# Mutating a minibinder against a Flavobacteriaceae outer membrane protein

The target was an outer membrane protein beta-barrel domain-containing protein from Flavobacteriaceae.

Target sequence: MRKVLLIAVLALFGFSVNAQEGFKIGVLAGLPVGDAADFSSFNLGLDVVYHWGVSDSFGLGVATGFTNTFGKEMTFNDGGSSIAIDAEDVQFLPIAASGRVMVTEELSLGADLGYAVGINEFNDGGFYYRPIIGYNVGEKTELNFSYSGVSLDGGSWSTINLGVLFTL

Starting binder: SMLIPLIKALAAAREASDDVEEVERIYADIFEEYLAYLEEERRRRGSTKEIEKEIEETKLIIKMLRMPPFGYPIRIQ

Modelled complex:
């Protein structure tokens, strides 16, 4: 009983000895690509991630967060008149399985796969996929580059992003 | 050019309607018919800067109407 309680207490403090494990919070900024580029100017997001260290080189966990892709003004002219349309912001809350594999001591490859909940009006969300290249700086910081995609009825919503994750 | 009048008609129909999704479906079909007209005109009379611009802008509006995650605040200048 006393040894089990001690083990449980140590587990609650969450000792981590590798960079893939732990609770992580971060931000990202990026650009819409593909269909999203027709209607939007840039993307900002918040990352919330937890990874379990499956091994020294492999982490597996869950990711969520929030993204906002900012709509842009589109102007149409015909020589005699003009009209401007403002595209709405596009907002997602992803819920995904998340993984990282260390290729070197600093460099990782990973992905988030799951579902992006659509937040703005008329956004039903869809299948979410995010391949990620990461570079670890020390034990608590990942710099990353990612492609995020959401499969939608009638198209896809894609962004490329630079981000940072901090292990807490 | 019918593109700007059609965009204005879409905006008016959205404002007057209880069912924005139905209005958008109807107007997406209307813009598709306009696109077909423009593509036939290009075939008959050849490609010009004016017809290519109109075709591309019509395609953009159709994409906006058919690709969910959009709401469409329309501001006329």
């Amino acid at each position: 009983m006393r040894k089990v309680l001690l083990i449980a207490v140590l587990a609650l403090f969450g000792f981590s000895v590798n960079a893939q494990e732990g609770f992580k919070i971060g931000v990202l900024a990026g650009l819409p690509v593909g269909d999203a580029a027709d209607f939007s100017s840039f993307n900002l997001g918040l990352d919330v991630v937890y990874h379990w260290g499956v091994s020294d080189s492999f982490g597996l966990g869950v990711a969520t967060g929030f993204t906002n892709t900012f709509g842009k003004e589109m102007t149409f002219n015909d020589g005699g008149s003009s009209i401007a349309i403002d595209a709405e912001d596009v907002q997602f809350l992803p819920i995904a399985a998340s993984g990282r594999v260390m290729v070197t001591e600093e460099l990782s490859l990973g992905a988030d796969l799951g579902y992006a909940v659509g937040i703005n009006e008329f956004n039903d969300g869809g299948f979410y996929y995010r391949p990620i290249i990461g570079y670890n700086v020390g034990e608590k910081t990942e710099l990353n580059f990612s492609y995020s995609g959401v499969s939608l009825d009638g198209g896809s919503w894609s962004t490329i992003n630079l981000g940072v994750l901090f292990t807490l | 050019s019918m593109l700007i009048p059609l965009i204005k008609a879409l905006a008016a129909a959205r404002e007057a309607s209880d069912d924005v999704e139905e209005v958008e479906r109807i107007y997406a079909d209307i813009f598709e018919e306009y696109l077909a007209y423009l593509e036939e005109e290009r075939r008959r009379r050849g490609s010009t800067k004016e017809i290519e611009k109109e075709i591309e802008e019509t395609k953009l509006i159709i994409k906006m109407l058919r690709m969910p995650p959009f709401g469409y605040p329309i501001r006329i200048q």

All structures and binding changes here were computed by a model, not measured.

## I4Y and I76W

The I4Y/I76W variant was predicted to destabilize binding, so the starting binder remained the working design. In the binder's first helix, I4 had packed against target F76, N77, D78, S82 and I83. Tyrosine reached S81 but lost F76 and N77. On the binder's strand, W76 only kept the existing contact with target I83, so neither large ring appeared to earn its bulk.

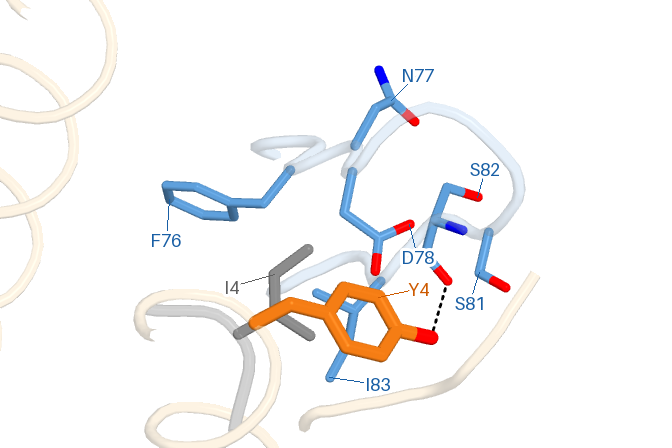
I4Y beside target F76, N77, D78 and I83, with the old side chain gray, the new one orange and target residues blue. Each close-up shows one of several predicted models, with close polar atoms joined by dashes; the discussion ignores those that don't recur across predictions.

## E57L and F70M

With E57L and F70M applied, predicted binding was reduced. In the third helix, L57 touched target F76 just as glutamate had. In the loop after that helix, F70 had packed on target F39, V90 and W157, and methionine lost V90. A flexible chain may fill that hydrophobic patch less well than a ring, though binder I4 and I7 also lost contacts.

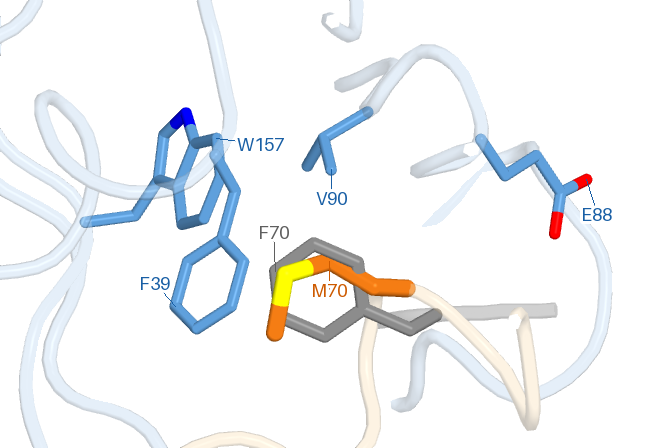
F70M with target F39, V90 and W157.

## I4L and K8A

The computed effect of I4L with K8A was strongly favorable, and this variant became the working design. L4 kept target F76, N77, D78 and I83 while trading S82 for S81. Position 8 only grazed target I83 as either residue. Farther off, binder M67 gained target G154 and G155, and binder F70 gained A87. Leucine and alanine both favor helices, which may have helped, but the local contacts hardly explained so large a gain.

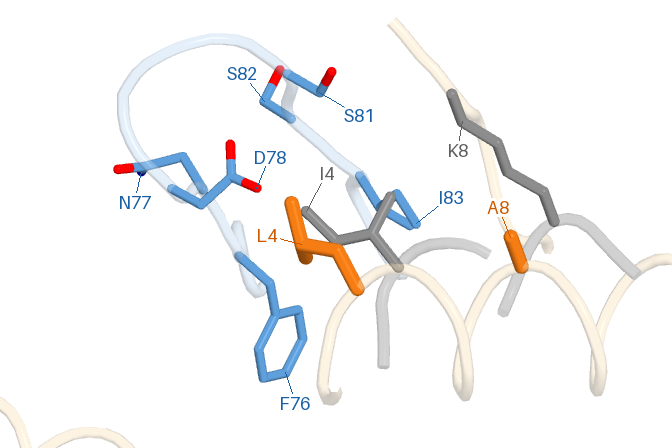
I4L and K8A with target F76, S81, S82 and I83.

## K63N and P69D

Honestly, the K63N/P69D mutant looked like a big step backward in the prediction. In the third helix, K63 had formed salt bridges with target D35 and D38, and asparagine kept only the packing on F39. In the loop, P69 had rested on target V90, L152 and W157. Aspartate gave those up and, despite a new backbone hydrogen bond to target N123, sat near the like-charged D124. Both changes plausibly clashed with the needs of an acidic surface bordering a hydrophobic patch.

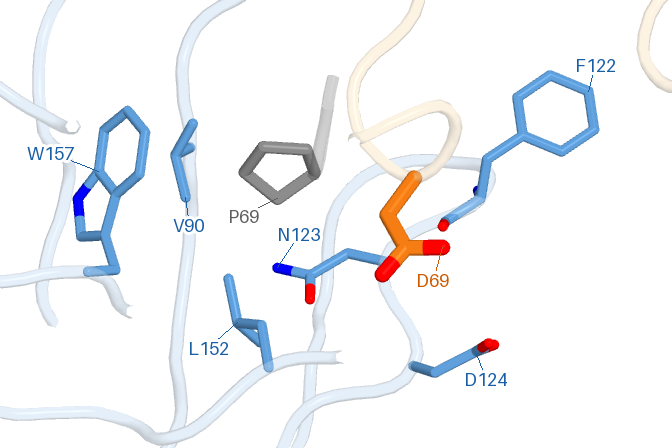
P69D with target V90, N123, D124, L152 and W157.

## I61S and G71Y

For I61S with G71Y, the computed verdict was severely destabilizing. Binder I61 had packed on target F76 from the third helix, and loop residue G71 had made a backbone hydrogen bond with target E88. The variant could not be placed reliably on the target, so its contacts were unknown. Serine may have removed useful hydrophobic surface, or tyrosine may have disturbed the loop.

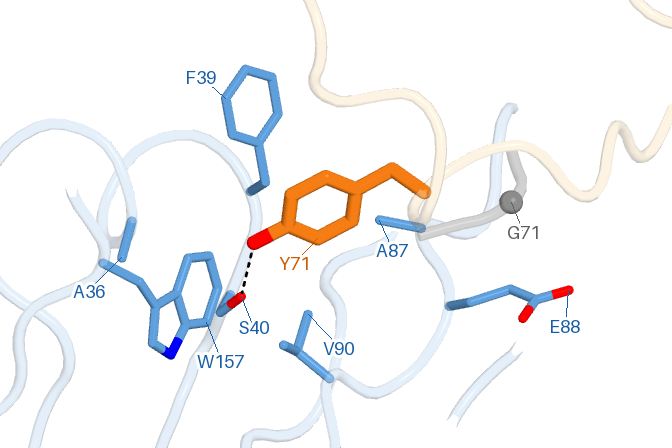
G71Y with target F39, A87, E88 and V90.

## L60V and G71F

Once L60V and G71F were in, binding was expected to weaken. In the third helix, L60 had reached target D38, F39 and M74, and the shorter valine missed M74. F71 packed on target E88 and F122 but no longer made the backbone bond to E88. Its binder neighbors P69 and F70 also lost contacts, suggesting that the ring had displaced the loop.

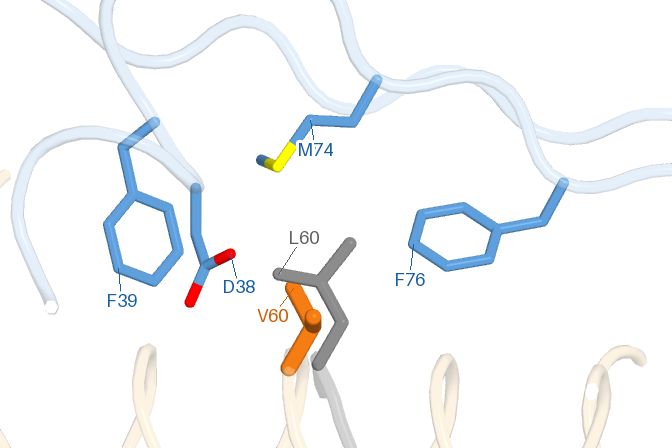
L60V with target D38, F39 and M74.

## L4I and P73K

L4I with P73K came out about neutral for predicted binding, and the working design was unchanged. I4 touched the same target residues as leucine. Just before the binder's strand, K73 kept proline's backbone hydrogen bond to target D86 but lost the packing on D86 and E88. Unless the mutations offset each other, the backbone probably mattered most at 73, and leucine alone was unlikely to explain the I4L/K8A gain.

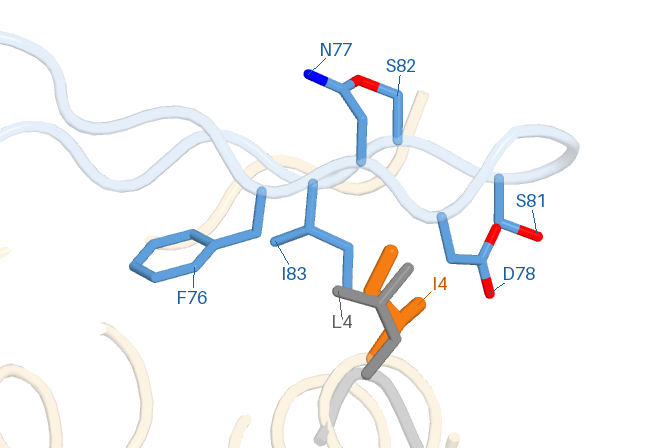
L4I with target F76, N77, D78, S81 and I83.

## E57D and I76M

The E57D/I76M mutant looked much worse for predicted binding. Binder D57 still touched target F76, and binder M76 still touched target I83, so the contacts did not explain the drop. Aspartate is a poorer helix former than glutamate, and methionine suits strands less than beta-branched isoleucine, so the cost may have lain in the binder's own structure.

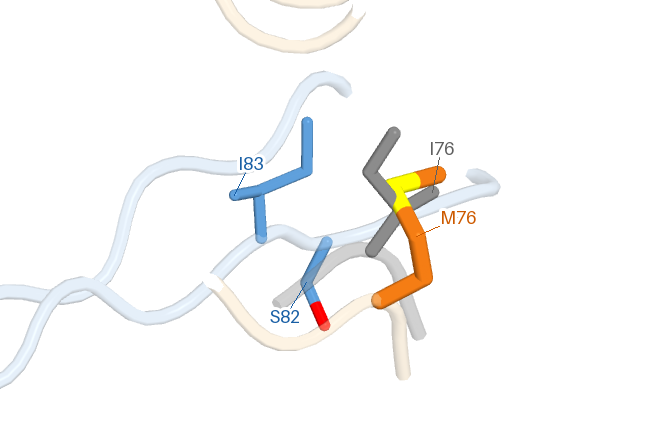
I76M with target S82 and I83.

## L60I and Q77M

L60I together with Q77M was predicted to destabilize binding sharply. Like valine, isoleucine at binder position 60 kept target D38 and F39 but lost M74, hinting that leucine's shape mattered. At the binder's C-terminus, Q77 had hydrogen-bonded to target S82 through both backbone and side chain. Methionine kept the backbone bond and packed on target A84, but could not replace the amide's polar contact.

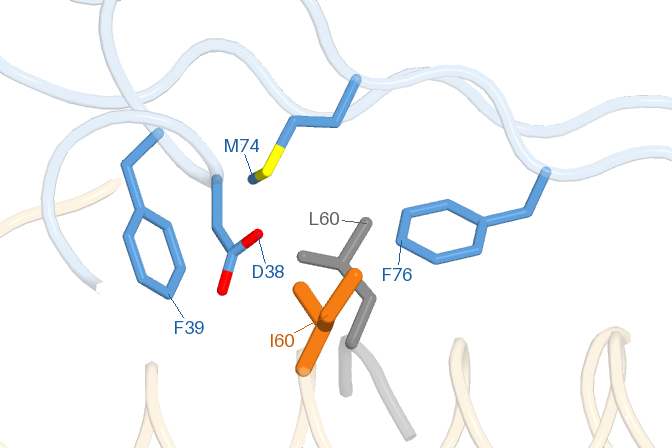
L60I with target D38, F39 and M74.

## M64F and Q77N

With M64F and Q77N, modelled binding fell a long way. In the third helix, M64 had packed on target F39 and I85, and phenylalanine added M74 and A87. The shorter N77 kept the binder's backbone bond to target S82 but lost the side-chain one. That loss, or crowding by the rigid ring, may have outweighed the extra packing.

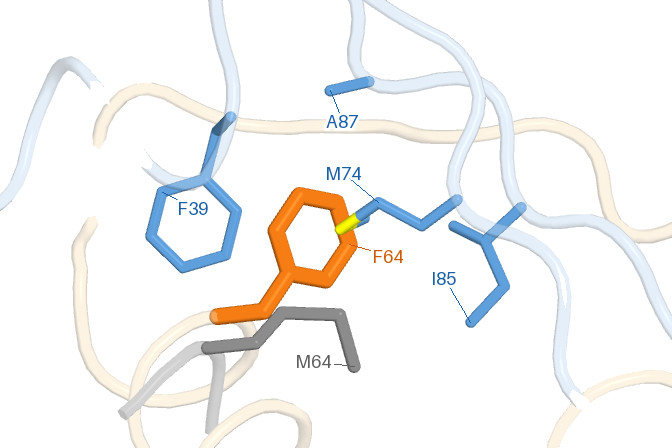
M64F with target F39, M74, I85 and A87.

## P69I and G71A

The predicted effect of P69I with G71A was favorable, and this variant became the working design. I69 retained the binder's packing on target V90, L152 and W157 and its backbone hydrogen bond to N120, and added N123. A71 kept the backbone bond to target E88 while packing on E88 and F122. Its methyl group apparently reached the same surface as phenylalanine had, without disrupting the backbone pairing.

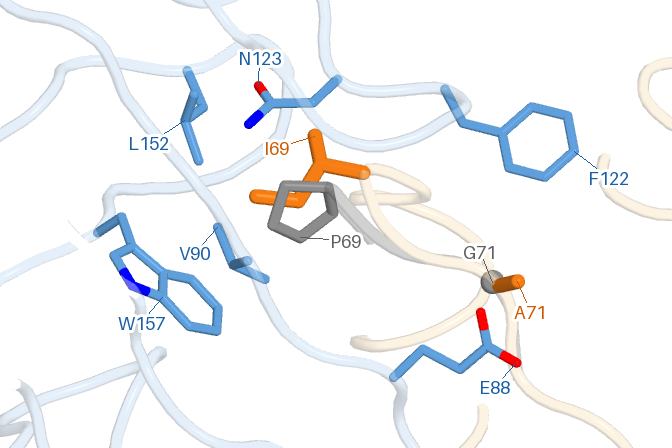
P69I and G71A with target E88, V90, F122, N123, L152 and W157.

## I7F and E57Y

The I7F/E57Y mutant looked like a major setback for predicted binding. In the first helix, F7 kept isoleucine's contacts with target F76 and I83 and added I85. Binder Y57 still packed on target F76. However, binder L4 lost target F76, N77 and S81, so the new rings may have crowded it away from that strand.

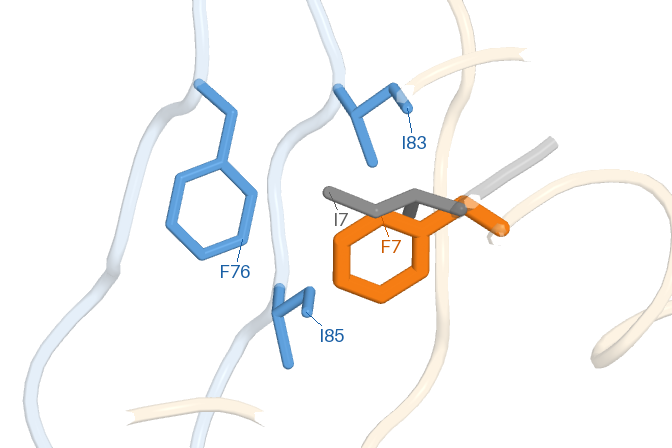
I7F with target F76, I83 and I85.

## I61L and I69V

The computed verdict on I61L with I69V was roughly neutral, and neither mutation was carried forward. Binder L61 still packed on target F76. Binder V69 preserved the contacts with target V90, N123, L152 and W157, along with the backbone bond to N120. Both positions seemed to tolerate a similar aliphatic side chain.

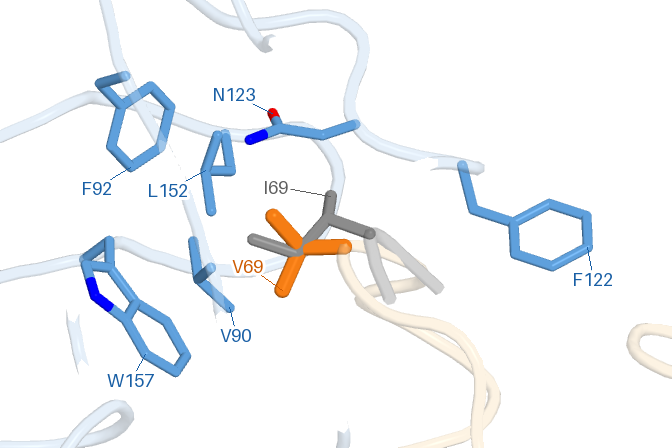
I69V with target V90, N123, L152 and W157.

## L4H and F70W

With L4H and F70W in place, expected binding was greatly reduced. Binder H4 kept most of leucine's packing and formed hydrogen bonds with target S81 and the backbone of F76. Binder W70 held target F39, V90 and W157 but lost A87, and binder Q77 lost its side-chain bond to target S82. The new polar contacts may not have repaid the cost of shedding water, or the indole may have been too large.

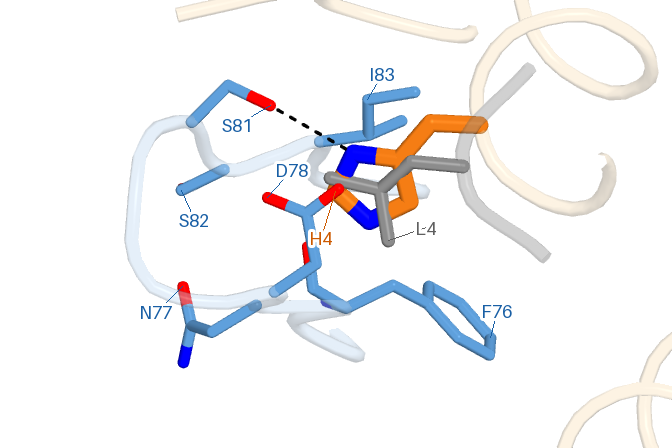
L4H with target F76, N77, D78, S81 and I83.

## L4I and I69P

L4I with I69P was strongly unfavorable for predicted binding. Binder I4 lost only target S82. Restoring proline at binder position 69 kept target N123 and L152 but lost V90, W157 and the backbone bond to N120. Since L4I had been tolerated alongside P73K, proline was the likelier cause. It had made those contacts when G71 was present, so its rigidity may have fitted less well with A71.

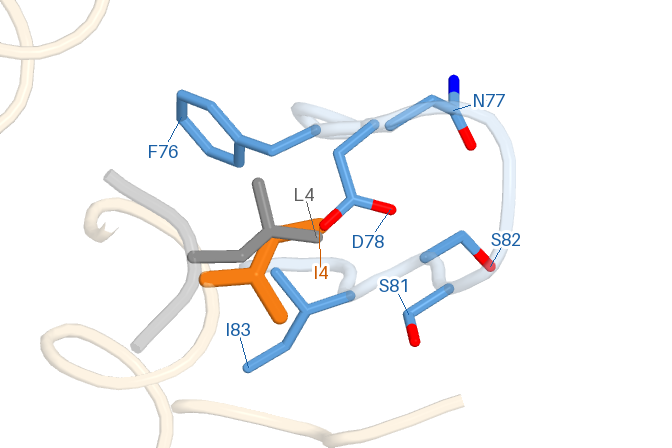
L4I with target F76, S81, S82 and I83.

## L4I and A71G

In the model, the L4I/A71G mutant looked like a large step backward. Binder I4 lost target F76 and S82. Binder G71 lost the backbone bond to target E88 and the packing on F122, and only brushed D86, A87 and E88. Glycine had made that bond alongside P69, so a loop containing neither proline 69 nor alanine 71 may have been too flexible. L4I could also have contributed.

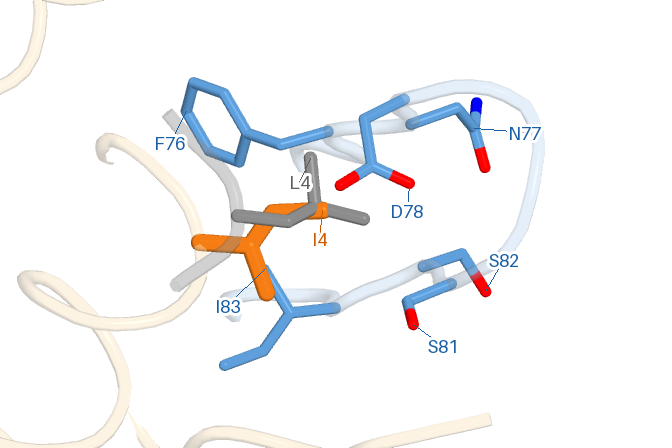
L4I with target F76, N77, D78 and I83.

## The resulting design and what the target wants

The best design carried I4L, K8A, P69I and G71A. Its predicted binding was far better than the starting binder's, with a confidently modelled interface.

Final binder: SMLLPLIAALAAAREASDDVEEVERIYADIFEEYLAYLEEERRRRGSTKEIEKEIEETKLIIKMLRMPIFAYPIRIQ

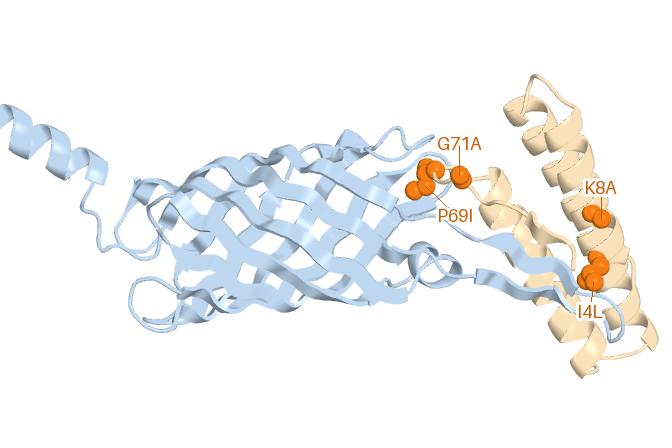
The final complex, with the target pale blue, the binder pale orange and the mutated side chains as orange spheres.

Because mutations came in pairs, single-position preferences remain inferences. The predictions favored aliphatic side chains around target F76 and I83: leucine at binder position 4, isoleucine at 7 and 76, and isoleucine or leucine at 61, with alanine nearby at 8. Binder E57 also lay against F76, and no variant replacing it matched the working design. Around target F39, they favored binder L60 and M64, with K63 pairing with the acidic D35 and D38.

In the binder's loop, the predictions favored isoleucine or valine at 69 and phenylalanine at 70 against target V90 and W157, with alanine at 71 beside E88 and F122. They also favored keeping the backbone hydrogen bonds from binder 71, 73, 75 and 77 to target E88, D86, A84 and S82, and glutamine's side-chain bond to S82. Binder R75 added salt bridges to target E73 and D86.

The predictions argued against new aromatic residues at binder positions 4, 7, 57, 64, 71 and 76, beta-branching at 60, an acid at 69, and either methionine or tryptophan at 70. Modest side chains that preserved the backbone pairing generally fared better than bulky ones that touched more of the target.